Engineer: How does a binder helix hold on to loops that mix acidic side chains, exposed backbone and small nonpolar patches? That is the problem posed by this site on a carbohydrate-binding domain-containing protein from Bacteroidales.

The target sequence is: MEIRKIAGIAPDDRAAVDEAFAGIEPLPVACCNWPAEFPYAPEVSFRMFHTGDWLMLRFDVAERYTAALVTEDNGEVWTDSCAEFFIAPDTGMYYNFETTCIGRMLLGARKSRTEAEHASPEVLAGVKRYTTLPCGEPFAEREGDNRWSLTLAIPPQALFRHALTDWSGLKARMNLYKCGDNLSHPHFLSWRPIRTEKPDFHRPEFFGEVTFEK

The starting minibinder, 91 residues long, is: GSRKLSPEERKHMLQGFMMVYAKFRSVLRQKKRKEPSAEEKHEQVKRELERLKKRFGGNDVFDKIYAAAKRWVETGKGSEELHRVLKEAEQ

Backbone model:
């Protein structure tokens, strides 16, 4: 898959960002890999482009149950309504960007689920996050027709164990996920399929190959 | 009479109980799956519930919710009543 370059867009120019995403076909985060135990599959899609200076990623979610109780970055974000982006820029490591529906983010540099280094507050602050839900206000699980959108602007420096300064021309592997471990209906969805007996998102062998347009 | 809570204190009280609710529901699933960390997480939920009592105890709304929450966390029964009283208190 090629990630289109659209130059000259600042992340805080929300109208320009919205216009750029409107020209991109959404891709589903719809692989329900463990249906016997976790059959609930909310409707989730993503769009992605880059500017060189920023990887621009948008999740769109329609789900019956939404919760946001985590209040701190690097907290247990997977327990809330959580959208996830994992990227391996080479064969040695991958990064996980796990972000709640109200924008709390866990960011790690990893060799595995258990061998990890979490980003400093300074690195986390460099990732711009925009949600259609009110930021900073935690809420208990809501049942209904819940719809939200999360936009991330990720600088190359967010890959803090690599010396990346520009997204252009990068060849990487990635996957995207949706979860919510403490919701009334825990679920595990992925963009690319995962073939394991029980839920496990920390599997770089199942990531899809991507190229960032030069 | 009973202790009065400001609207902001009431909001924080309810958020605390919803956190306890979500955490213990997850602990019960982990115990059913026999996860080794489930017992430690159960003890963490008990401690969190007692911190809420220290902060908000003596208010009539708090005490009603606390009784339902304590019963559920200690026995595993009564989650529906806790959910109901929490939803009513959000009104």
């Amino acid at each position: 898959m090629e990630i289109r370059k659209i130059a000259g867009i600042a992340p805080d120019d929300r109208a320009a960002v919205d216009e750029a995403f409107a020209g991109i076909e959404p891709l589903p985060v719809a692989c329900c890999n463990w249906p016997a135990e976790f059959p609930y599959a909310p409707e989730v899609s993503f769009r992605m482009f880059h500017t060189g200076d920023w990887l621009m990623l948008r999740f769109d979610v329609a789900e019956r149950y939404t919760a946001a109780l985590v209040t701190e970055d690097n907290g247990e974000v997977w327990t809330d309504s959580c959208a996830e982006f994992f990227i391996a820029p080479d064969t040695g490591m991958y990064y996980n960007f796990e972000t709640t529906c109200i924008g709390r983010m866990l960011l790690g540099a990893r060799k595995s689920r258990t061998e990890a280094e979490h980003a400093s507050p300074e690195v986390l602050a460099g990732v711009k996050r925009y949600t259609t839900l009110p930021c900073g206000e935690p809420f208990a699980e809501r049942e209904g027709d819940n719809r939200w959108s999360l936009t991330l602007a990720i600088p190359p420096q967010a890959l803090f164990r690599h010396a990346l300064t520009d997204w252009s021309g990068l060849k990487a592997r990635m996957n995207l996920y949706k979860c919510g471990d403490n919701l009334s209906h825990p679920h595990f969805l992925s963009w690319r399929p995962i073939r394991t007996e029980k839920p496990d998102f920390h599997r770089p062998e199942f990531f899809g190959e991507v190229t960032f347009e030069k | 009479g009973s202790r009065k809570l400001s609207p902001e204190e009431r909001k924080h009280m309810l958020q605390g109980f919803m956190m306890v609710y979500a955490k213990f529901r997850s602990v019960l699933r982990q115990k059913k799956r026999k996860e080794p960390s489930a017992e430690e997480k159960h003890e963490q939920v008990k401690r969190e519930l007692e911190r809420l009592k220290k902060r908000f105890g003596g208010n009539d709304v708090f005490d009603k919710i606390y009784a339902a929450a304590k019963r559920w966390v200690e026995t595993g029964k009564g989650s529906e009543e806790l959910h109901r009283v929490l939803k009513e208190a959000e009104q």

Analyst: Every structure and binding effect discussed here is computed rather than measured.

Engineer: Assume Met18Tyr and Arg29Gln are introduced in the binder's first helix. Met18 rests on target Ala140, while Arg29 meets target Pro186 and hydrogen-bonds to the backbone of Asp181 and Leu183. Is binding predicted to drop?

Analyst: Yes, it's predicted to drop. The candidate has no reliable pose. Glutamine may be too short for those backbone bonds, but either edit could be responsible.

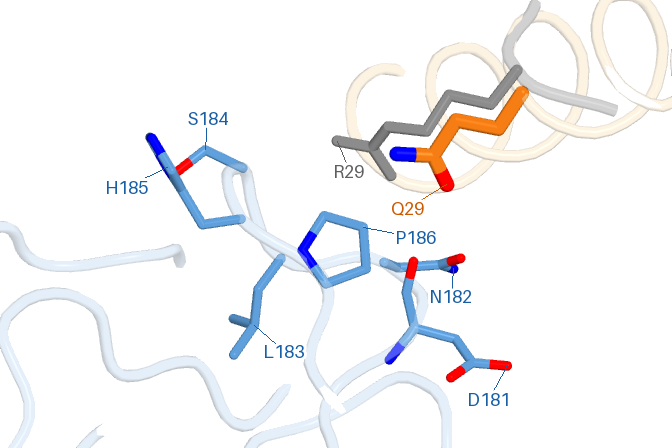
Arg29Gln overlaid on the earlier pose, with the old side chain gray, the new one orange and target Asp181 through Pro186 blue. These views use one predicted model apiece and draw its polar contacts as dashes; the text follows the consensus of the predictions, so the two can differ.

Engineer: Binder Met19 lies against target Leu69. Is the Met19Arg variant worse at binding than the running best?

Analyst: Yes, it's predicted to be worse. Its placement is uncertain, so contacts can't say why.

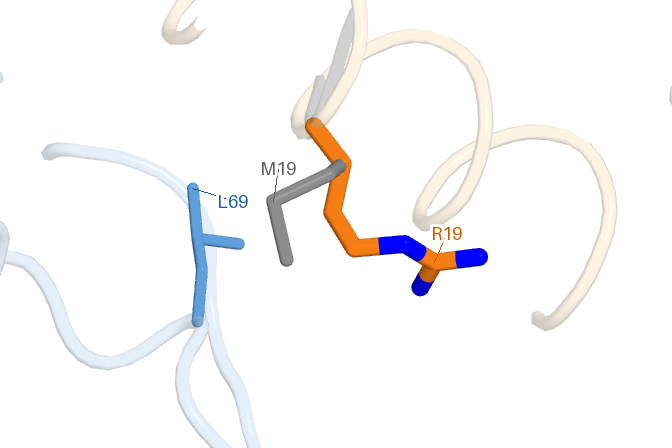
Met19Arg overlaid on the earlier pose, beside target Leu69.

Engineer: Binder Gln15 leans on target Pro138. Does Gln15Leu reduce binding?

Analyst: No, it greatly increases predicted binding, and this becomes the running best. Leu15 covers both Pro138 and Phe139 of the target, a nonpolar patch that probably suits leucine better than a polar amide.

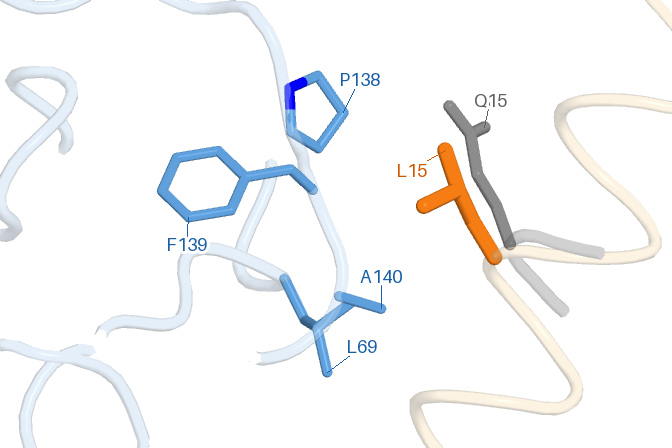
Gln15Leu with target Leu69, Pro138, Phe139 and Ala140.

Engineer: Assume Ala22Tyr and Arg25Leu are added. Ala22 grazes target Leu69 and Asn182. Arg25 forms a salt bridge with target Glu141, hydrogen-bonds to Asn182's backbone and touches Ser184. Is binding predicted to drop?

Analyst: Yes, sharply, and no dependable pose emerges. Leucine can't supply arginine's polar bonds and tyrosine may crowd the site, but their effects aren't separable.

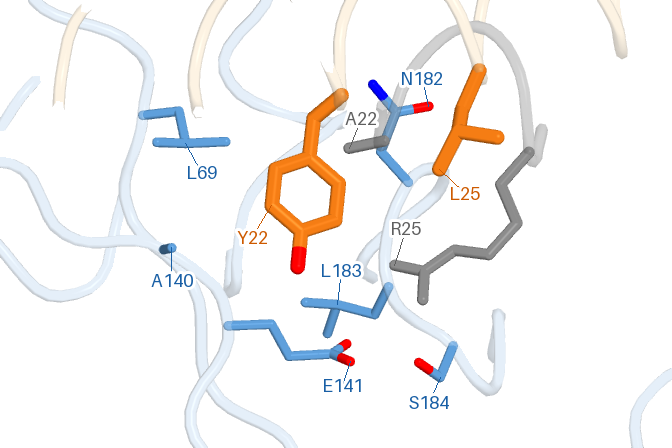
Ala22Tyr and Arg25Leu with target Leu69, Glu141, Asn182 and Ser184.

Engineer: At that same lightly touching alanine, is Ala22Thr worse than the running best?

Analyst: Yes, modelled binding is worse. Thr22 still only brushes target Leu69 and Asn182, so the contacts don't explain it.

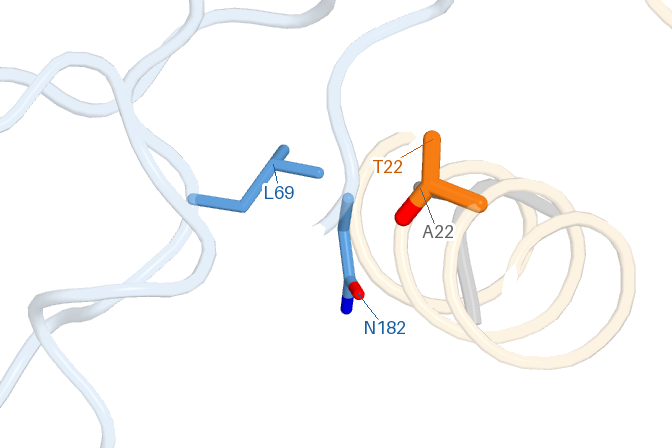
Ala22Thr with target Leu69 and Asn182.

Engineer: Binder Met19 sits on target Leu69, and binder Lys23 just reaches target Glu76 and Asn182. Does Met19Leu with Lys23His reduce binding?

Analyst: Yes, predicted binding falls a long way. Without a trustworthy pose, neither edit can be singled out.

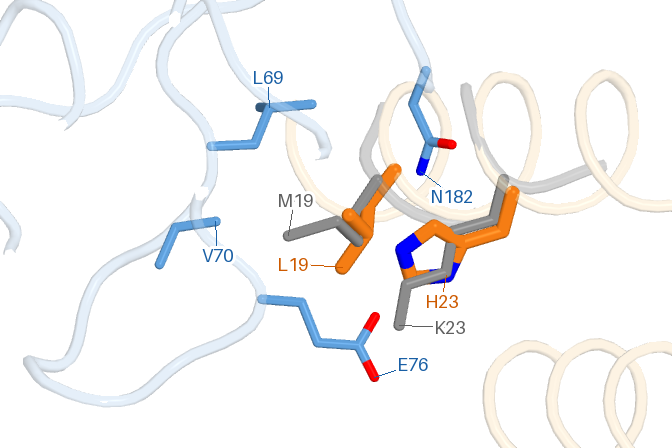
Met19Leu and Lys23His with target Leu69, Val70, Glu76 and Asn182.

Engineer: Assume Ala22Ser is introduced, where alanine skims target Leu69 and Asn182. Is binding predicted to drop?

Analyst: Yes, it's predicted to drop, with the same faint contacts. Serine and threonine both favor helices less than alanine does, which might account for both results.

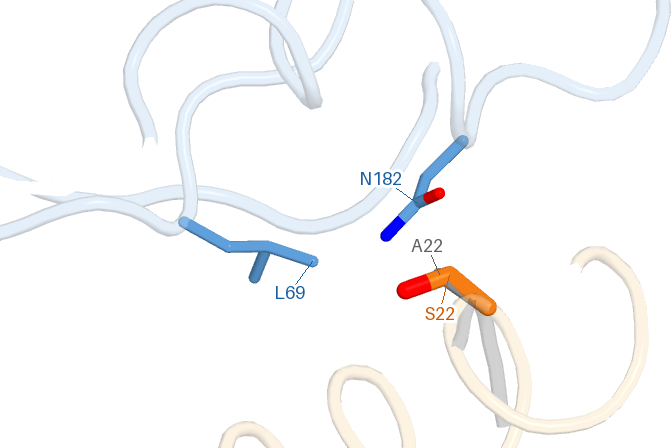
Ala22Ser with target Leu69 and Asn182.

Engineer: Binder Leu15 covers target Pro138 and Phe139, and binder Arg25 holds target Glu141, Asn182 and Ser184. Is a candidate with Leu15Phe and Arg25Lys worse than the running best?

Analyst: Yes, far worse in predicted binding, with no clear placement. Lysine keeps the charge but lacks arginine's spread of hydrogen-bond donors, and phenylalanine may be too bulky. Either could matter.

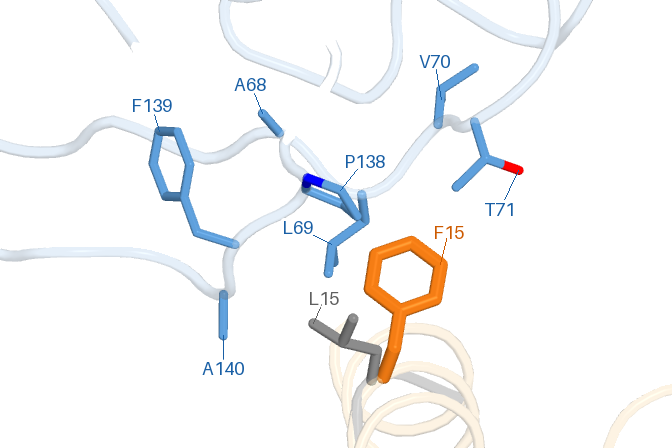
Leu15Phe overlaid on the earlier pose, near target Leu69, Pro138 and Phe139.

Engineer: Binder His12 has no lasting target contact, while Met19 still rests on target Leu69. Does His12Glu with Met19Arg reduce binding?

Analyst: No, it increases predicted binding, and both edits carry forward. Arg19 lies against target Leu69 and hydrogen-bonds to its backbone. Glu12 finds no steady partner, and binder Ser26 loses its packing against target Asn182. Met19Arg alone fares worse in the starting design, so its value may depend on Glu12, Leu15 or both.

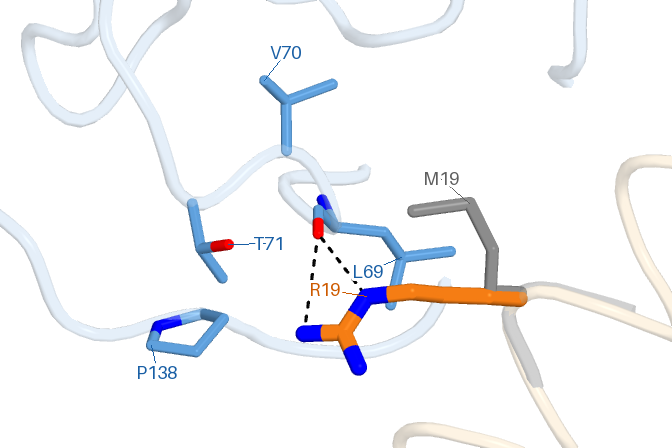
Met19Arg with target Leu69, Val70, Thr71 and Pro138.

Engineer: Assume Ala22Arg replaces the small side chain grazing target Leu69 and Asn182. Is binding predicted to drop?

Analyst: Yes, steeply, and the pose is unresolved. Every replacement here is larger than alanine, which suggests limited room.

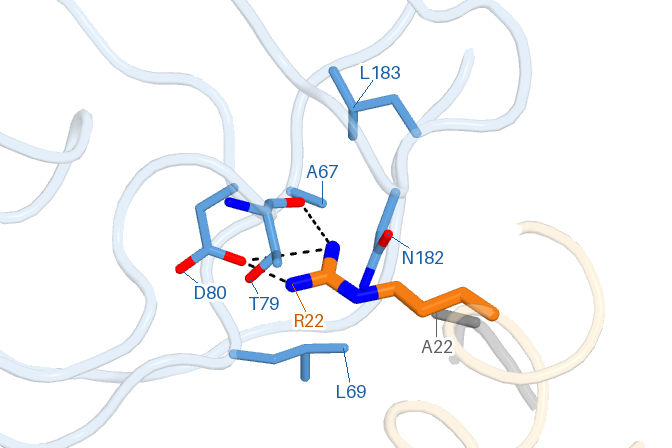
Ala22Arg with target Leu69, Thr79, Asp80 and Asn182.

Engineer: Is Arg25Tyr, replacing the arginine that engages target Glu141, Asn182 and Ser184, worse than the running best?

Analyst: Yes, computed binding is far worse. Tyr25 makes no stable contact. Binder Leu15 also loses target Phe139, and binder Arg29 loses its bond to target Asp181's backbone. Arg25 therefore seems to help seat the whole helix.

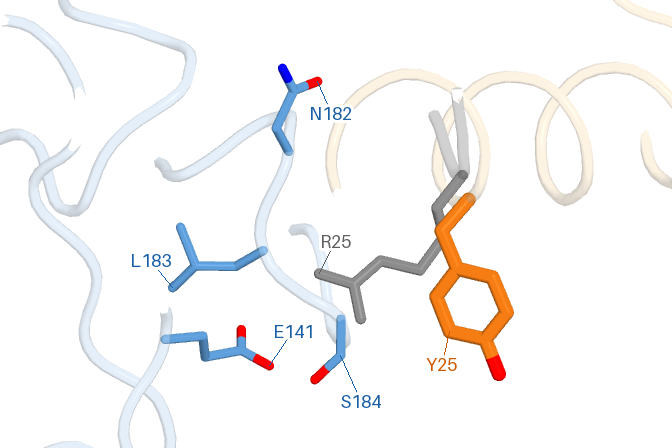
Arg25Tyr with target Glu141, Asn182, Leu183 and Ser184.

Engineer: Binder Arg19 bonds to target Leu69's backbone, and Arg25 pairs with target Glu141. Does Arg19Tyr with Arg25Asn reduce binding?

Analyst: Yes, it greatly reduces predicted binding. Tyr19 only skims target Leu69 and Glu76, and Asn25 has no steady partner. A new salt bridge from binder Lys23 to target Glu76 apparently can't make up for both arginines.

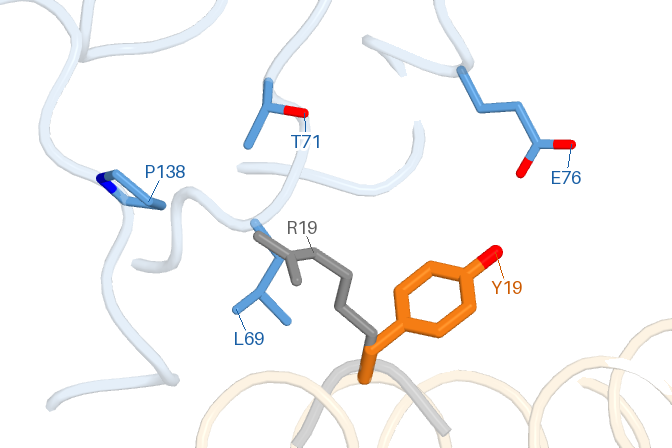
Arg19Tyr with target Leu69, Thr71, Glu76 and Pro138.

Engineer: Assume Met18Ala and Arg71Tyr are introduced. Met18 touches target Ala140, while Arg71, in the binder's third helix, has no consistent target contact. Is binding predicted to drop?

Analyst: No, it's predicted to rise, and both edits join the running best. Ala18 fits against target Leu69 as well as Ala140, while Tyr71 stays unengaged. The smaller side chain may let the helix settle closer, though neither edit is tested alone.

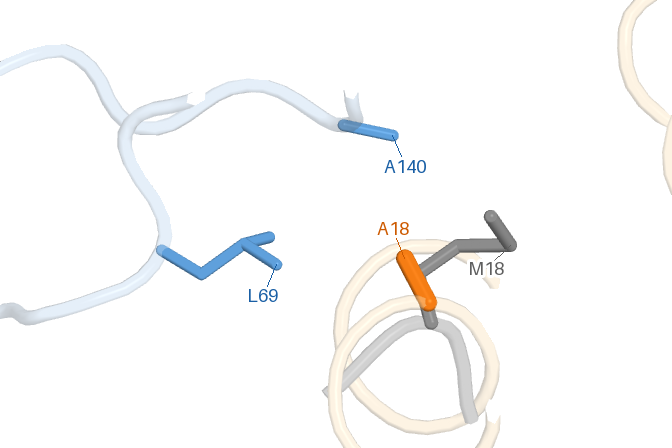
Met18Ala with target Leu69 and Ala140.

Engineer: Binder Lys11 forms a salt bridge with target Glu137. Binder Arg29 now bonds to the backbone of target Leu183 and Ser184, lying along Ser184 and Pro186. Is Lys11Tyr with Arg29Asn worse than the running best?

Analyst: Yes, it's predicted to bind far worse. Tyr11 hydrogen-bonds to target Pro138's backbone, but Asn29 holds nothing steadily, and binder Ala18 loses both its contacts. Removing two long, positive side chains may shift the helix.

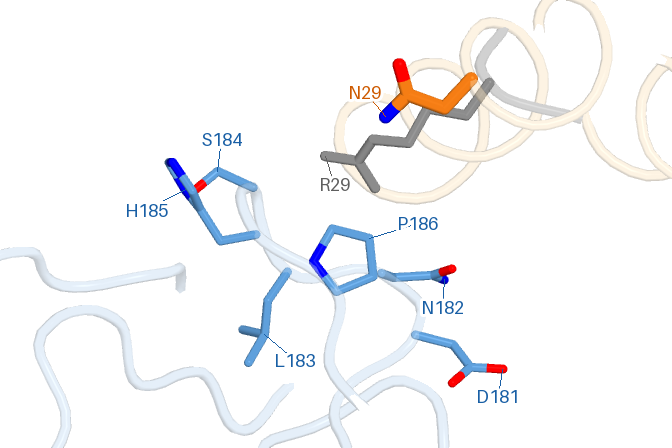
Arg29Asn with target Asp181 through Pro186.

Engineer: Does Leu15Tyr, at the leucine covering target Pro138 and Phe139, reduce binding?

Analyst: Yes, the predicted loss is large. Tyr15 touches target Pro138 and bonds to its backbone but misses Phe139. Binder Ala18 loses target Ala140, and binder Arg19 loses its bond to target Leu69. The ring probably displaces its neighbors, which would also fit the Leu15Phe candidate.

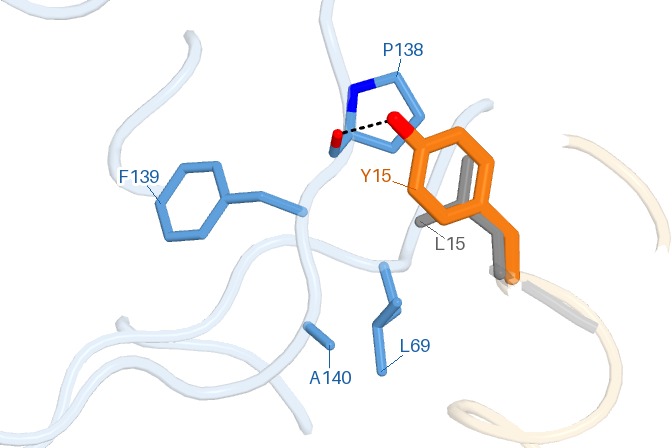
Leu15Tyr with target Leu69, Pro138, Phe139 and Ala140.

Engineer: Which candidate is best overall?

Analyst: The one carrying His12Glu, Gln15Leu, Met18Ala, Met19Arg and Arg71Tyr. Its predicted binding is far better than the starting design's, and its interface is modelled with confidence.

Its sequence is: GSRKLSPEERKEMLLGFARVYAKFRSVLRQKKRKEPSAEEKHEQVKRELERLKKRFGGNDVFDKIYAAAKYWVETGKGSEELHRVLKEAEQ

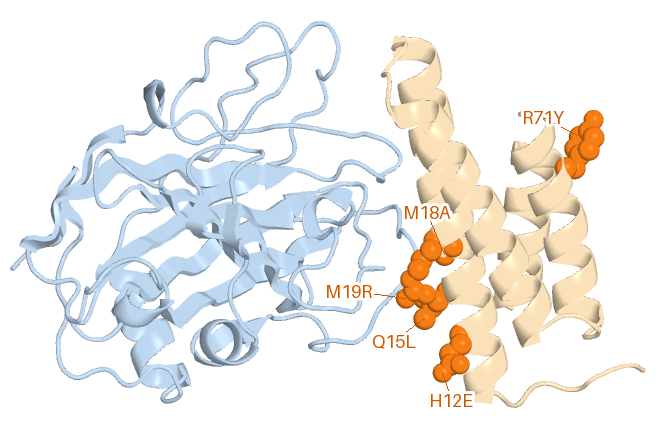
The final complex, with the target pale blue, the binder pale orange and side chains that differ from the start as orange spheres.

Engineer: What does this target want from a binder?

Analyst: The predictions favor one helix with compact nonpolar residues among long, positive ones. Leu15 covers target Pro138 and Phe139, Ala18 fits target Leu69 and Ala140, and position 22 does best as alanine. Arg25 appears central, joining target Glu141 and Asn182's backbone, while Arg29 reaches the backbone of target Leu183 and Ser184. Arg19 suits target Leu69, at least alongside binder Glu12 and Leu15. Binder Lys11, Ser26 and Arg33 add polar links to target Glu137, Asn182 and Glu37 respectively, though none is tested alone.

The predictions argue against aromatic rings at 15, enlarging 22, replacing Arg25 and, on the evidence of paired edits only, shortening Arg29.